User: My target is a DUF1150 domain-containing protein from Pseudomonadota, possibly a single domain of it, and my binder is a nanobody.

Target: MLNDENTPRFDAEPIVYIRHLGADEVQDLVPANALEGIGRPEDLFIVSSADGQQLAIVEGRDAAFAAARLHDLTPVSVH

Starting design: QVQLVESGGGLVQAGGSLRLSCAASGFTFNILAMYWYRQAPGKEREWVAAIDYSTGTTRYADSVKGRFTISRDNAKNTVYLQMNSLKPEDTAVYYCNVMRRESPRLQIYYWGQGTQVTVSA

The predicted pose of the binder on its target:
Amino acid sequence: MLNDENTPRFDAEPIVYIRHLGADEVQDLVPANALEGIGRPEDLFIVSSADGQQLAIVEGRDAAFAAARLHDLTPVSVH
Amino acid sequence: QVQLVESGGGLVQAGGSLRLSCAASGFTFNILAMYWYRQAPGKEREWVAAIDYSTGTTRYADSVKGRFTISRDNAKNTVYLQMNSLKPEDTAVYYCNVMRRESPRLQIYYWGQGTQVTVSA
């Protein structure tokens, strides 16, 4: 049995979905103290796993893609 | 990174009580908030309760107000959910979740594995 480094890999990095948060979603998903530290709350993106688990909230679309790549994930935009 | 371990789930009669625990370990500074979510079979995961780590302010979903209480023990990096007056509709897997600030632009969620709560009629 091969270890996890030897699993078959055609596209090895997991896919994550990046989506813009609407203003009402921000109210529900982002605690008030976190909003005080965010410069542009209208420019927030959520990063989710393929099974729908919320992984991160990021200010800026390019920053969201960069964060996913830094964690060895493959980011894809979704509506 | 941050590891979360929930415990305290089980089988309980309607009207009974349970206390859930969520122990956070690993890289635990800059936690902004901790949350409880739940997911019943065939349903979407729903938010239950939250505690703000800086102020201690608590918030609850309407369906649990007056019955559930979130609290924390900073010395142990542990959050609790005291569940009273349990109803069959409270049956779900309960998940602990934290939001941690990685950088000004990046807030990361960490999830626990979940603990089953079953409330029998």

How does it sit?

Model: All the structures and binding effects here are computed, not measured. With each chain numbered sequentially, the binder's CDR3 pairs backbone to backbone with the target strand from Leu55 to Glu59. CDR1 and CDR2 meet target Pro31, Asn33 and Ala34, while framework Trp111 lies against target Gln53 and Gln54. This design is our reference until a better one replaces it.

User: What do D52T and Y109N do together?

Model: Binder Asp52 hydrogen-bonds to target Asn33. Binder Tyr109 rests on target Gln54 through Ile57, pairs with Leu55 and hydrogen-bonds to the Leu29 backbone. The predicted effect is negative, and no reliable pose emerges. Losing the ring's broad contact may matter, though either edit could be responsible.

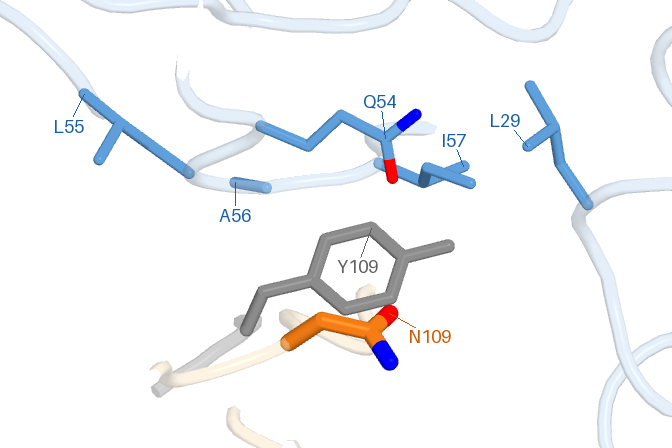
Y109N overlaid on the reference pose near target Leu29 and Gln54 to Ile57, with the old side chain gray, the new one orange and target residues blue. The close-ups each come from a single predicted structure, whose polar contacts are dashed; the discussion ignores those that don't recur across predictions.

User: And P104D with Q107K?

Model: In CDR3, Pro104 grazes target Gly37 and Ile38, and Gln107 pairs with the backbone of target Ile57. The edits are predicted to weaken binding, leaving the pose uncertain. New charges may suit these nonpolar neighbors poorly.

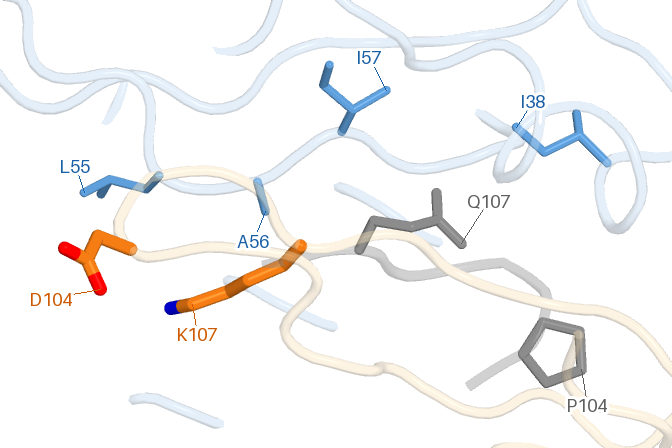
Q107K and P104D with target Ile38 and Leu55 to Ile57.

User: What about L32R in CDR1?

Model: Leu32 sits against target Ala34, and its backbone hydrogen-bonds to target Asn33. The edit is predicted to be harmful. No dependable pose results, perhaps because a long, charged arginine replaces a small hydrophobic contact badly.

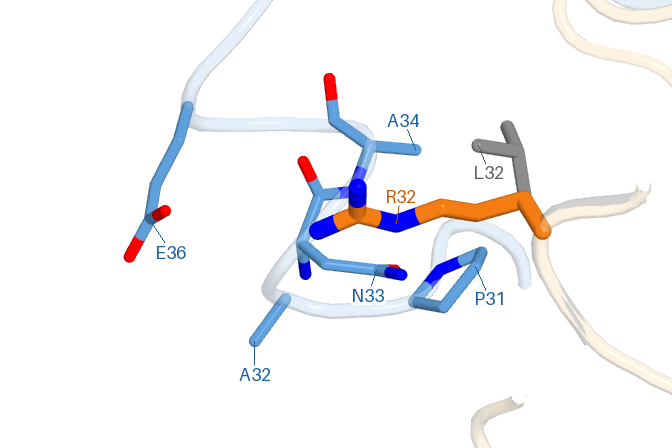
L32R overlaid on the reference pose near target Pro31 to Ala34.

User: How do L106Q and Y109K fare?

Model: Binder Leu106 touches target Ala67, and Tyr109 covers the target strand. The predicted effect is strongly negative, with no convincing placement. Both edits put polar groups against largely nonpolar surface, a plausible cost.

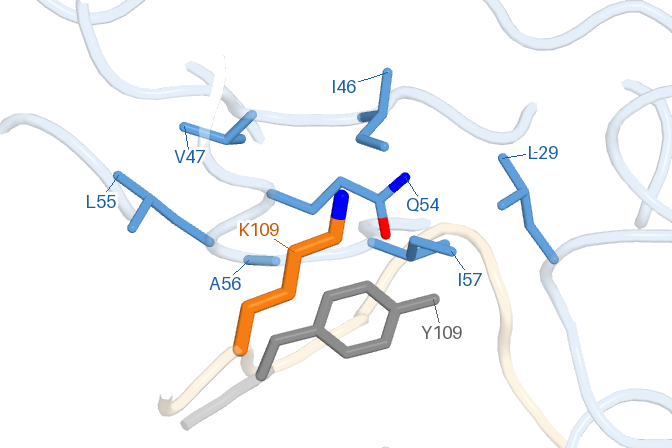
Y109K overlaid on the reference pose near target Leu29, Ile46 and Leu55 to Ile57.

User: Suppose we combine Y35R and Y109G.

Model: Tyr35 in CDR1 brushes target Leu29 and Pro31, and Tyr109 also reaches that leucine. This pair is predicted to impair binding severely. The pose is unresolved; removing two rings probably leaves hydrophobic target surface uncovered.

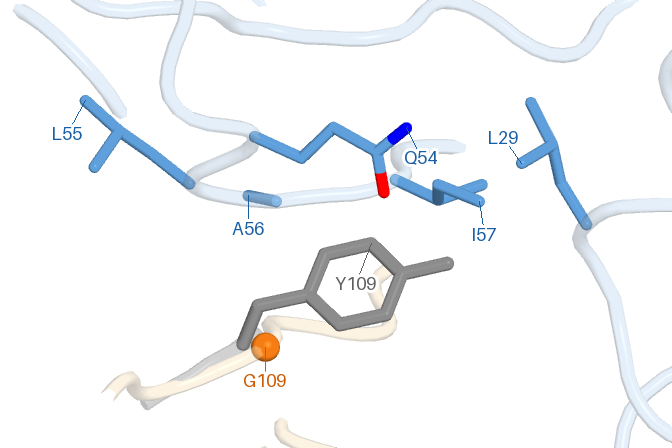
Y109G overlaid on the reference pose near target Leu29 and Gln54 to Ile57.

User: What happens with R101F and P104T?

Model: Binder Arg101 hydrogen-bonds to the backbone of target Ala34, and Pro104 lies lightly by target Gly37. The design is predicted to weaken binding and has no trustworthy pose. Phenylalanine cannot donate arginine's hydrogen bond, and losing proline may loosen the loop.

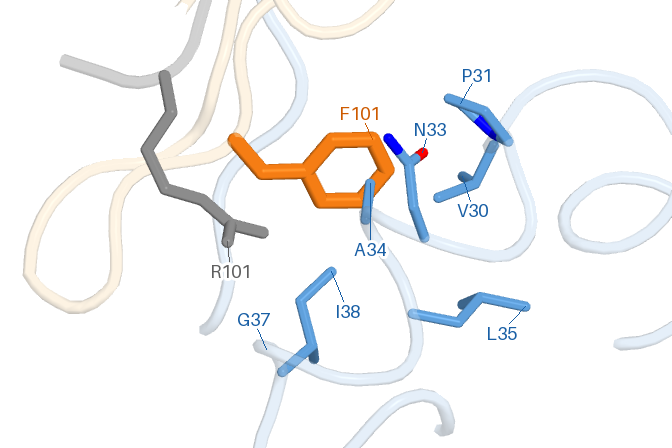
R101F overlaid on the reference pose near target Pro31, Asn33, Ala34 and Gly37.

User: And P104S with R105K?

Model: Pro104 makes little contact, while binder Arg105 leans on target Glu59 and pairs with its backbone. The predicted effect is negative. Although the charge is preserved, the pose is uncertain, so contacts cannot explain the result.

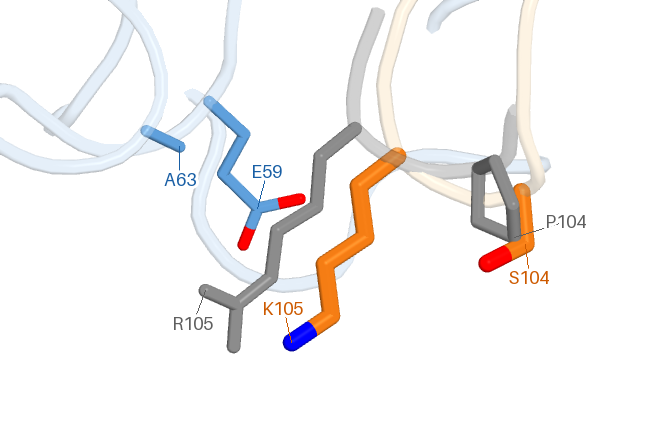
R105K and P104S overlaid on the reference pose near target Glu59 and Ala63.

User: What does Y109F do?

Model: Tyr109 lays its ring on the target strand and hydrogen-bonds to the backbone of target Leu29. The edit is predicted to strengthen binding greatly, and this design becomes the reference. Phe109 keeps the strand contacts and packs against Leu29 instead. Binder Arg45 now touches target Gln53, and binder Asn97 hydrogen-bonds to target Gln54. The site apparently prefers a nonpolar ring, perhaps because the hydroxyl's bond does not repay its burial.

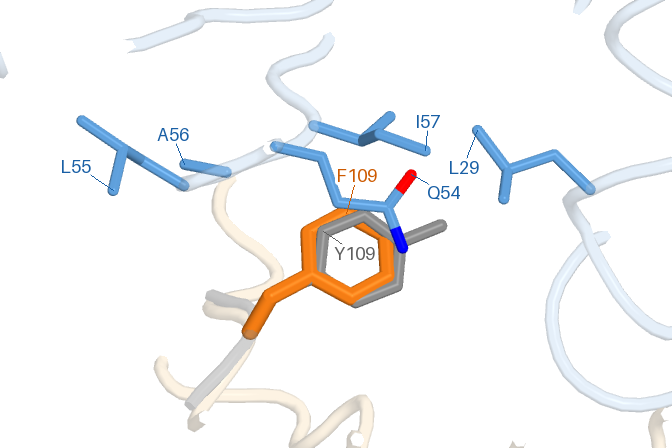
Y109F with target Leu29 and Gln54 to Ile57.

User: How about N97Q with Q107L?

Model: Asn97 has that bond to target Gln54, and Gln107 holds target Ile57 through the backbone. The pair is predicted to improve binding, so both edits enter the reference. Gln97 keeps the bond, while Leu107 adds side-chain packing on Ile57. The binder also gains contacts with target Asn33 and loses some with Leu29, Gln53 and Gln54. Leucine against isoleucine is a plausible gain, but neither edit is isolated.

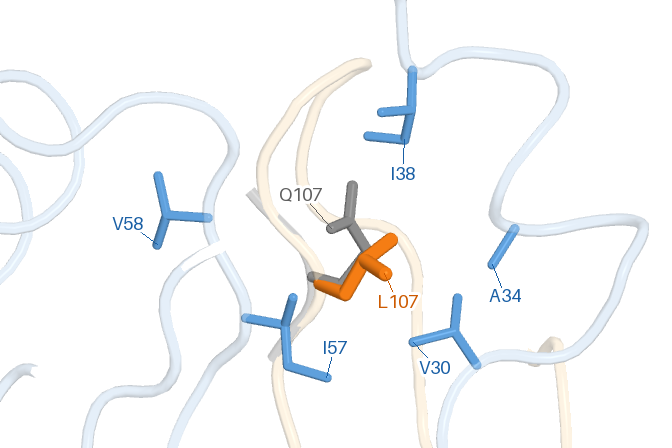
Q107L with target Val30, Ala34, Ile38, Ile57 and Val58.

User: What about R59L and R101K?

Model: Arg59 in CDR2 hydrogen-bonds to the backbone of target Asp28, and Arg101 to those of target Asn33 and Ala34. The edits are predicted to be very harmful. Leu59 has no lasting contact, and Lys101 bonds to the backbones of target Ala34 and Glu36, abandoning Asn33. Arginine's reach and multiple donors may suit these sites better.

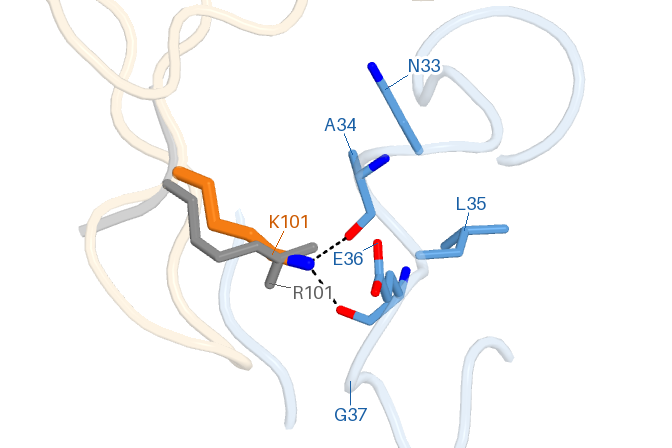
R101K with target Asn33 to Gly37.

User: And I108L with F109W?

Model: Binder Ile108 skims target Leu55 and Ala56, while Phe109 covers target Gln54 through Ile57. Here the predicted effect is strongly negative. Yet Leu108 packs on Ala56, and Trp109 keeps the strand contacts and reaches target Ile46. The contacts do not explain the loss, though the larger ring may fit awkwardly.

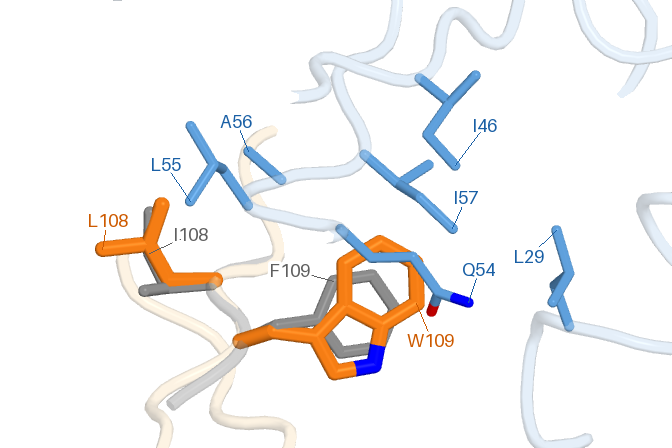
F109W and I108L with target Leu29, Ile46 and Gln54 to Ile57.

User: What does R105P do?

Model: Arg105 rests on target Glu59, and their backbones pair. The edit is predicted to weaken binding sharply. Pro105 still touches Glu59, but the pairing disappears, as does binder Leu32's contact with target Asn33. Proline lacks a backbone NH and removes the positive charge beside the glutamate, and both probably hurt.

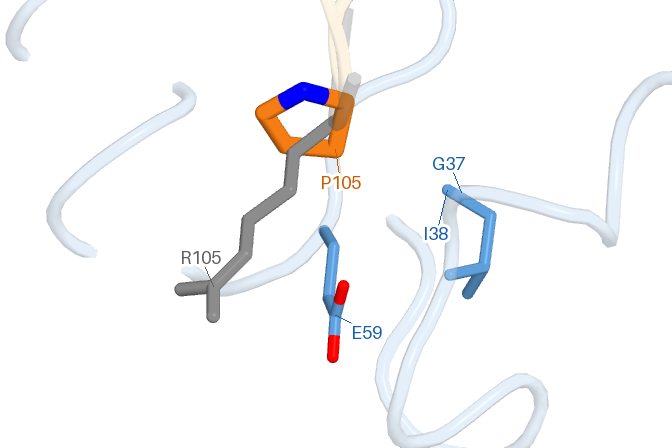
R105P with target Gly37, Ile38 and Glu59.

User: Suppose we make L32T and D52T.

Model: Binder Leu32 lies against target Asn33 and Ala34, and Asp52 now only grazes target Pro31 to Asn33. These edits are predicted to impair binding greatly. Thr32 retains just Ala34, Thr52 touches Pro31, and binder Arg59 gains a salt bridge to target Asp28. Those gains seem insufficient, perhaps because threonine covers the helix less well than leucine.

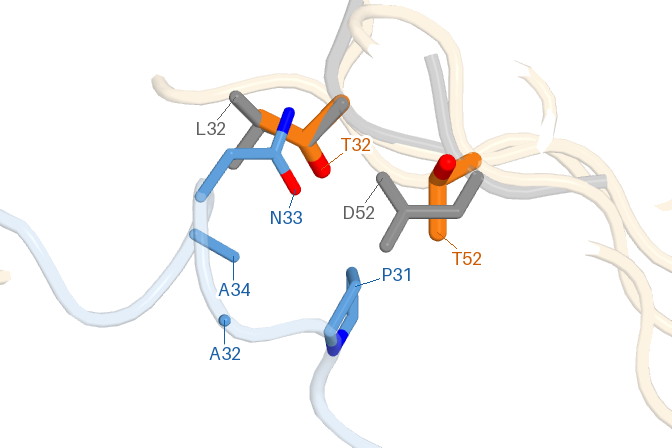
L32T and D52T with target Pro31 to Ala34.

User: How do Y53F and L107I fare?

Model: Tyr53 in CDR2 brushes target Asn33, and Leu107 both packs and pairs with target Ile57. The combination is predicted to be very harmful. Phe53 makes no persistent contact. Ile107 keeps the backbone pairing but packs on target Ala34 instead of Ile57. Branching nearer the backbone may spoil the fit, although the lost hydroxyl could also matter.

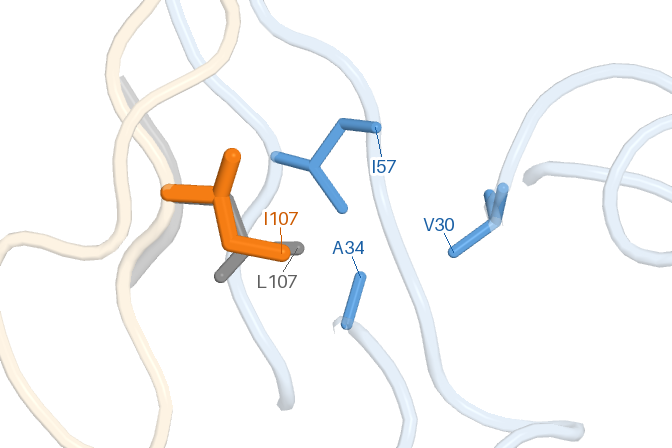
L107I with target Val30, Ala34 and Ile57.

User: What about P104K with L106Y?

Model: Both old residues make only glancing contact, Pro104 with target Gly37 and Ile38, and Leu106 with target Ala56 to Val58. The pair is predicted to be harmless but no help, so the reference stays. Lys104 meets Gly37, and Tyr106 lies on target Ala56, Val58 and Ala67, while binder Leu32 loses target Asn33. Larger side chains seem tolerated here, unless opposing effects cancel.

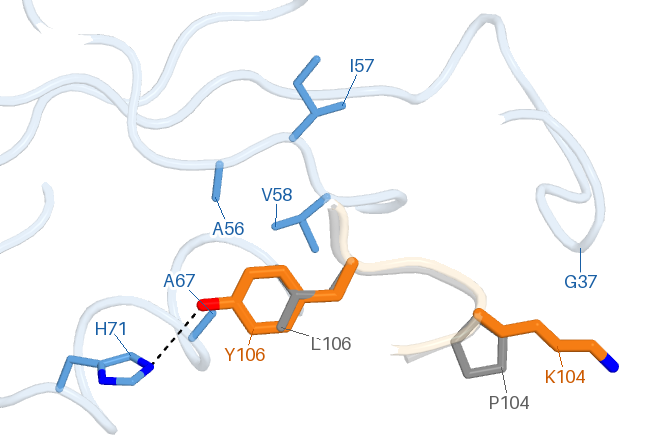
L106Y and P104K with target Gly37, Ala56 to Val58, Ala67 and His71.

User: And P104D with F109W?

Model: Pro104 sits at the fringe by target Gly37 and Ile38, and Phe109 lies on the target strand. The predicted effect is negative. Asp104 remains peripheral, Trp109 again reaches target Ile46, and binder Arg101 loses its bond to target Asn33. Both tryptophan designs fall short, suggesting excess bulk, though each carries another edit.

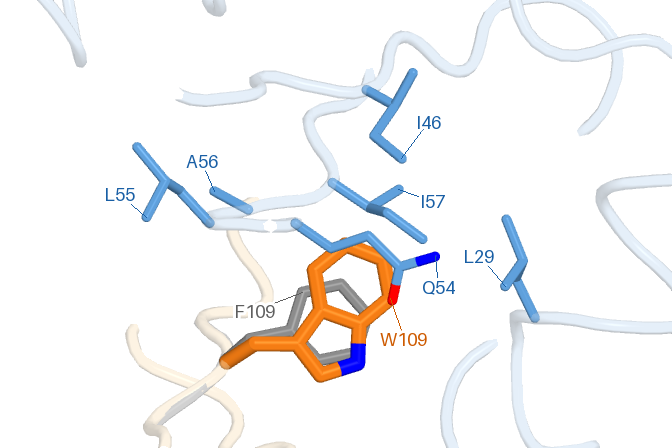
F109W with target Leu29, Ile46 and Gln54 to Ile57.

User: What happens with L107I and F109N?

Model: Leu107 and Phe109 both press on target Ile57, with the ring also spanning Gln54 to Ala56. The design is predicted to weaken binding greatly. Ile107 keeps its contacts. Asn109 hydrogen-bonds to the Gln54 backbone but leaves Ala56 and Ile57, and binder Gln97 and Arg101 lose their bonds to target Gln54 and Asn33, respectively. A small polar group probably cannot replace the ring's coverage.

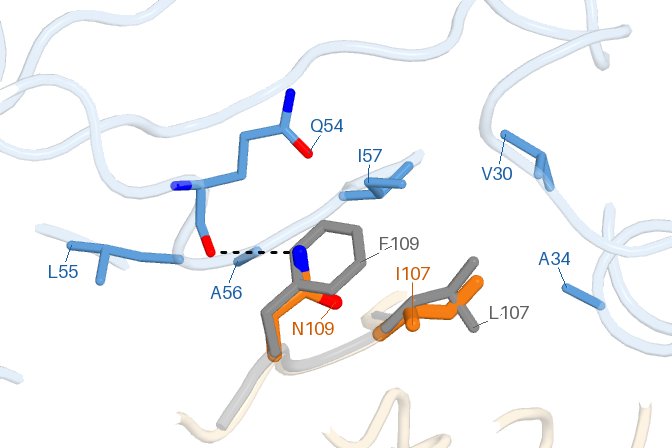
F109N and L107I with target Val30, Ala34 and Gln54 to Ile57.

User: How about A33G with Q97G?

Model: Binder Ala33 touches target Pro31, and Gln97 hydrogen-bonds to target Gln54. The pair is predicted to be helpful and becomes the reference. Gly33 scarcely meets Pro31, and Gly97 has no stable contact. However, binder Tyr35, Tyr37 and Arg45 now pack on target Leu29, Gln54 and Gln53, respectively, while some contacts with target Asn33 and Asp28 go. Trimming side chains may let the nanobody's face settle closer, though the two edits cannot be separated.

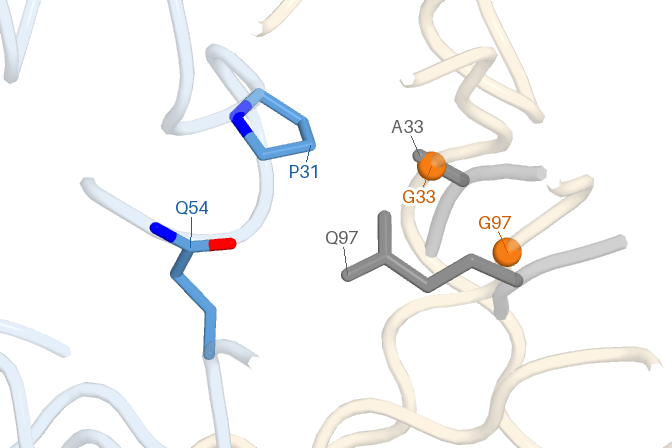
A33G and Q97G with target Pro31 and Gln54.

User: Which design is best overall?

Model: That latest reference, which carries A33G, N97G, Q107L and Y109F relative to the start. It has a confidently modelled interface and is predicted to improve binding greatly.

Final design: QVQLVESGGGLVQAGGSLRLSCAASGFTFNILGMYWYRQAPGKEREWVAAIDYSTGTTRYADSVKGRFTISRDNAKNTVYLQMNSLKPEDTAVYYCGVMRRESPRLLIFYWGQGTQVTVSA

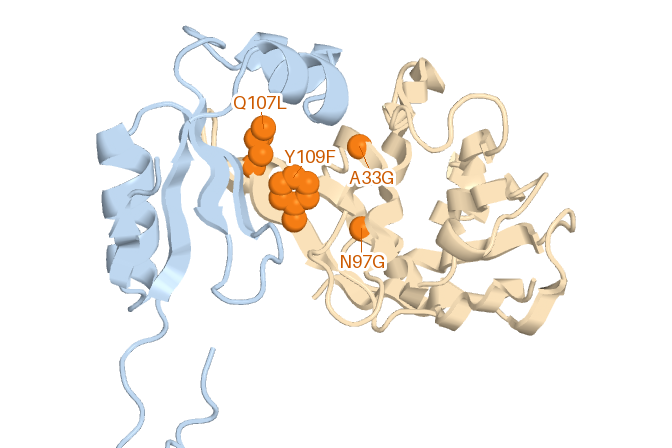
The final complex, with the target pale blue, the binder pale orange and side chains that differ from the start as orange spheres.

User: What does this target want from a binder?

Model: The predictions favor a CDR3 whose positions 105, 107 and 109 pair with the backbones of target Glu59, Ile57 and Leu55. Phenylalanine at 109 is the clearest preference, being the only gain from a lone edit. Leucine at 107 adds packing on Ile57, and Arg105 forms a salt bridge with Glu59 in the final design.

Around the target's helices, they favor keeping binder Leu32 against Ala34, Arg101 bonded to the Asn33 and Ala34 backbones, and Arg59 near Gln27 and Asp28. Glycines at 33 and 97 do well together, with binder Tyr35 and Trp47 on target Leu29, and binder Tyr37, Arg45 and Trp111 at target Gln53 and Gln54.

They argue against proline at 105 and arginine at 32. With less certainty, since those edits come in pairs, they also disfavor isoleucine or lysine at 107 and small, charged or oversized residues at 109. Extra contacts alone do not ensure better predicted binding.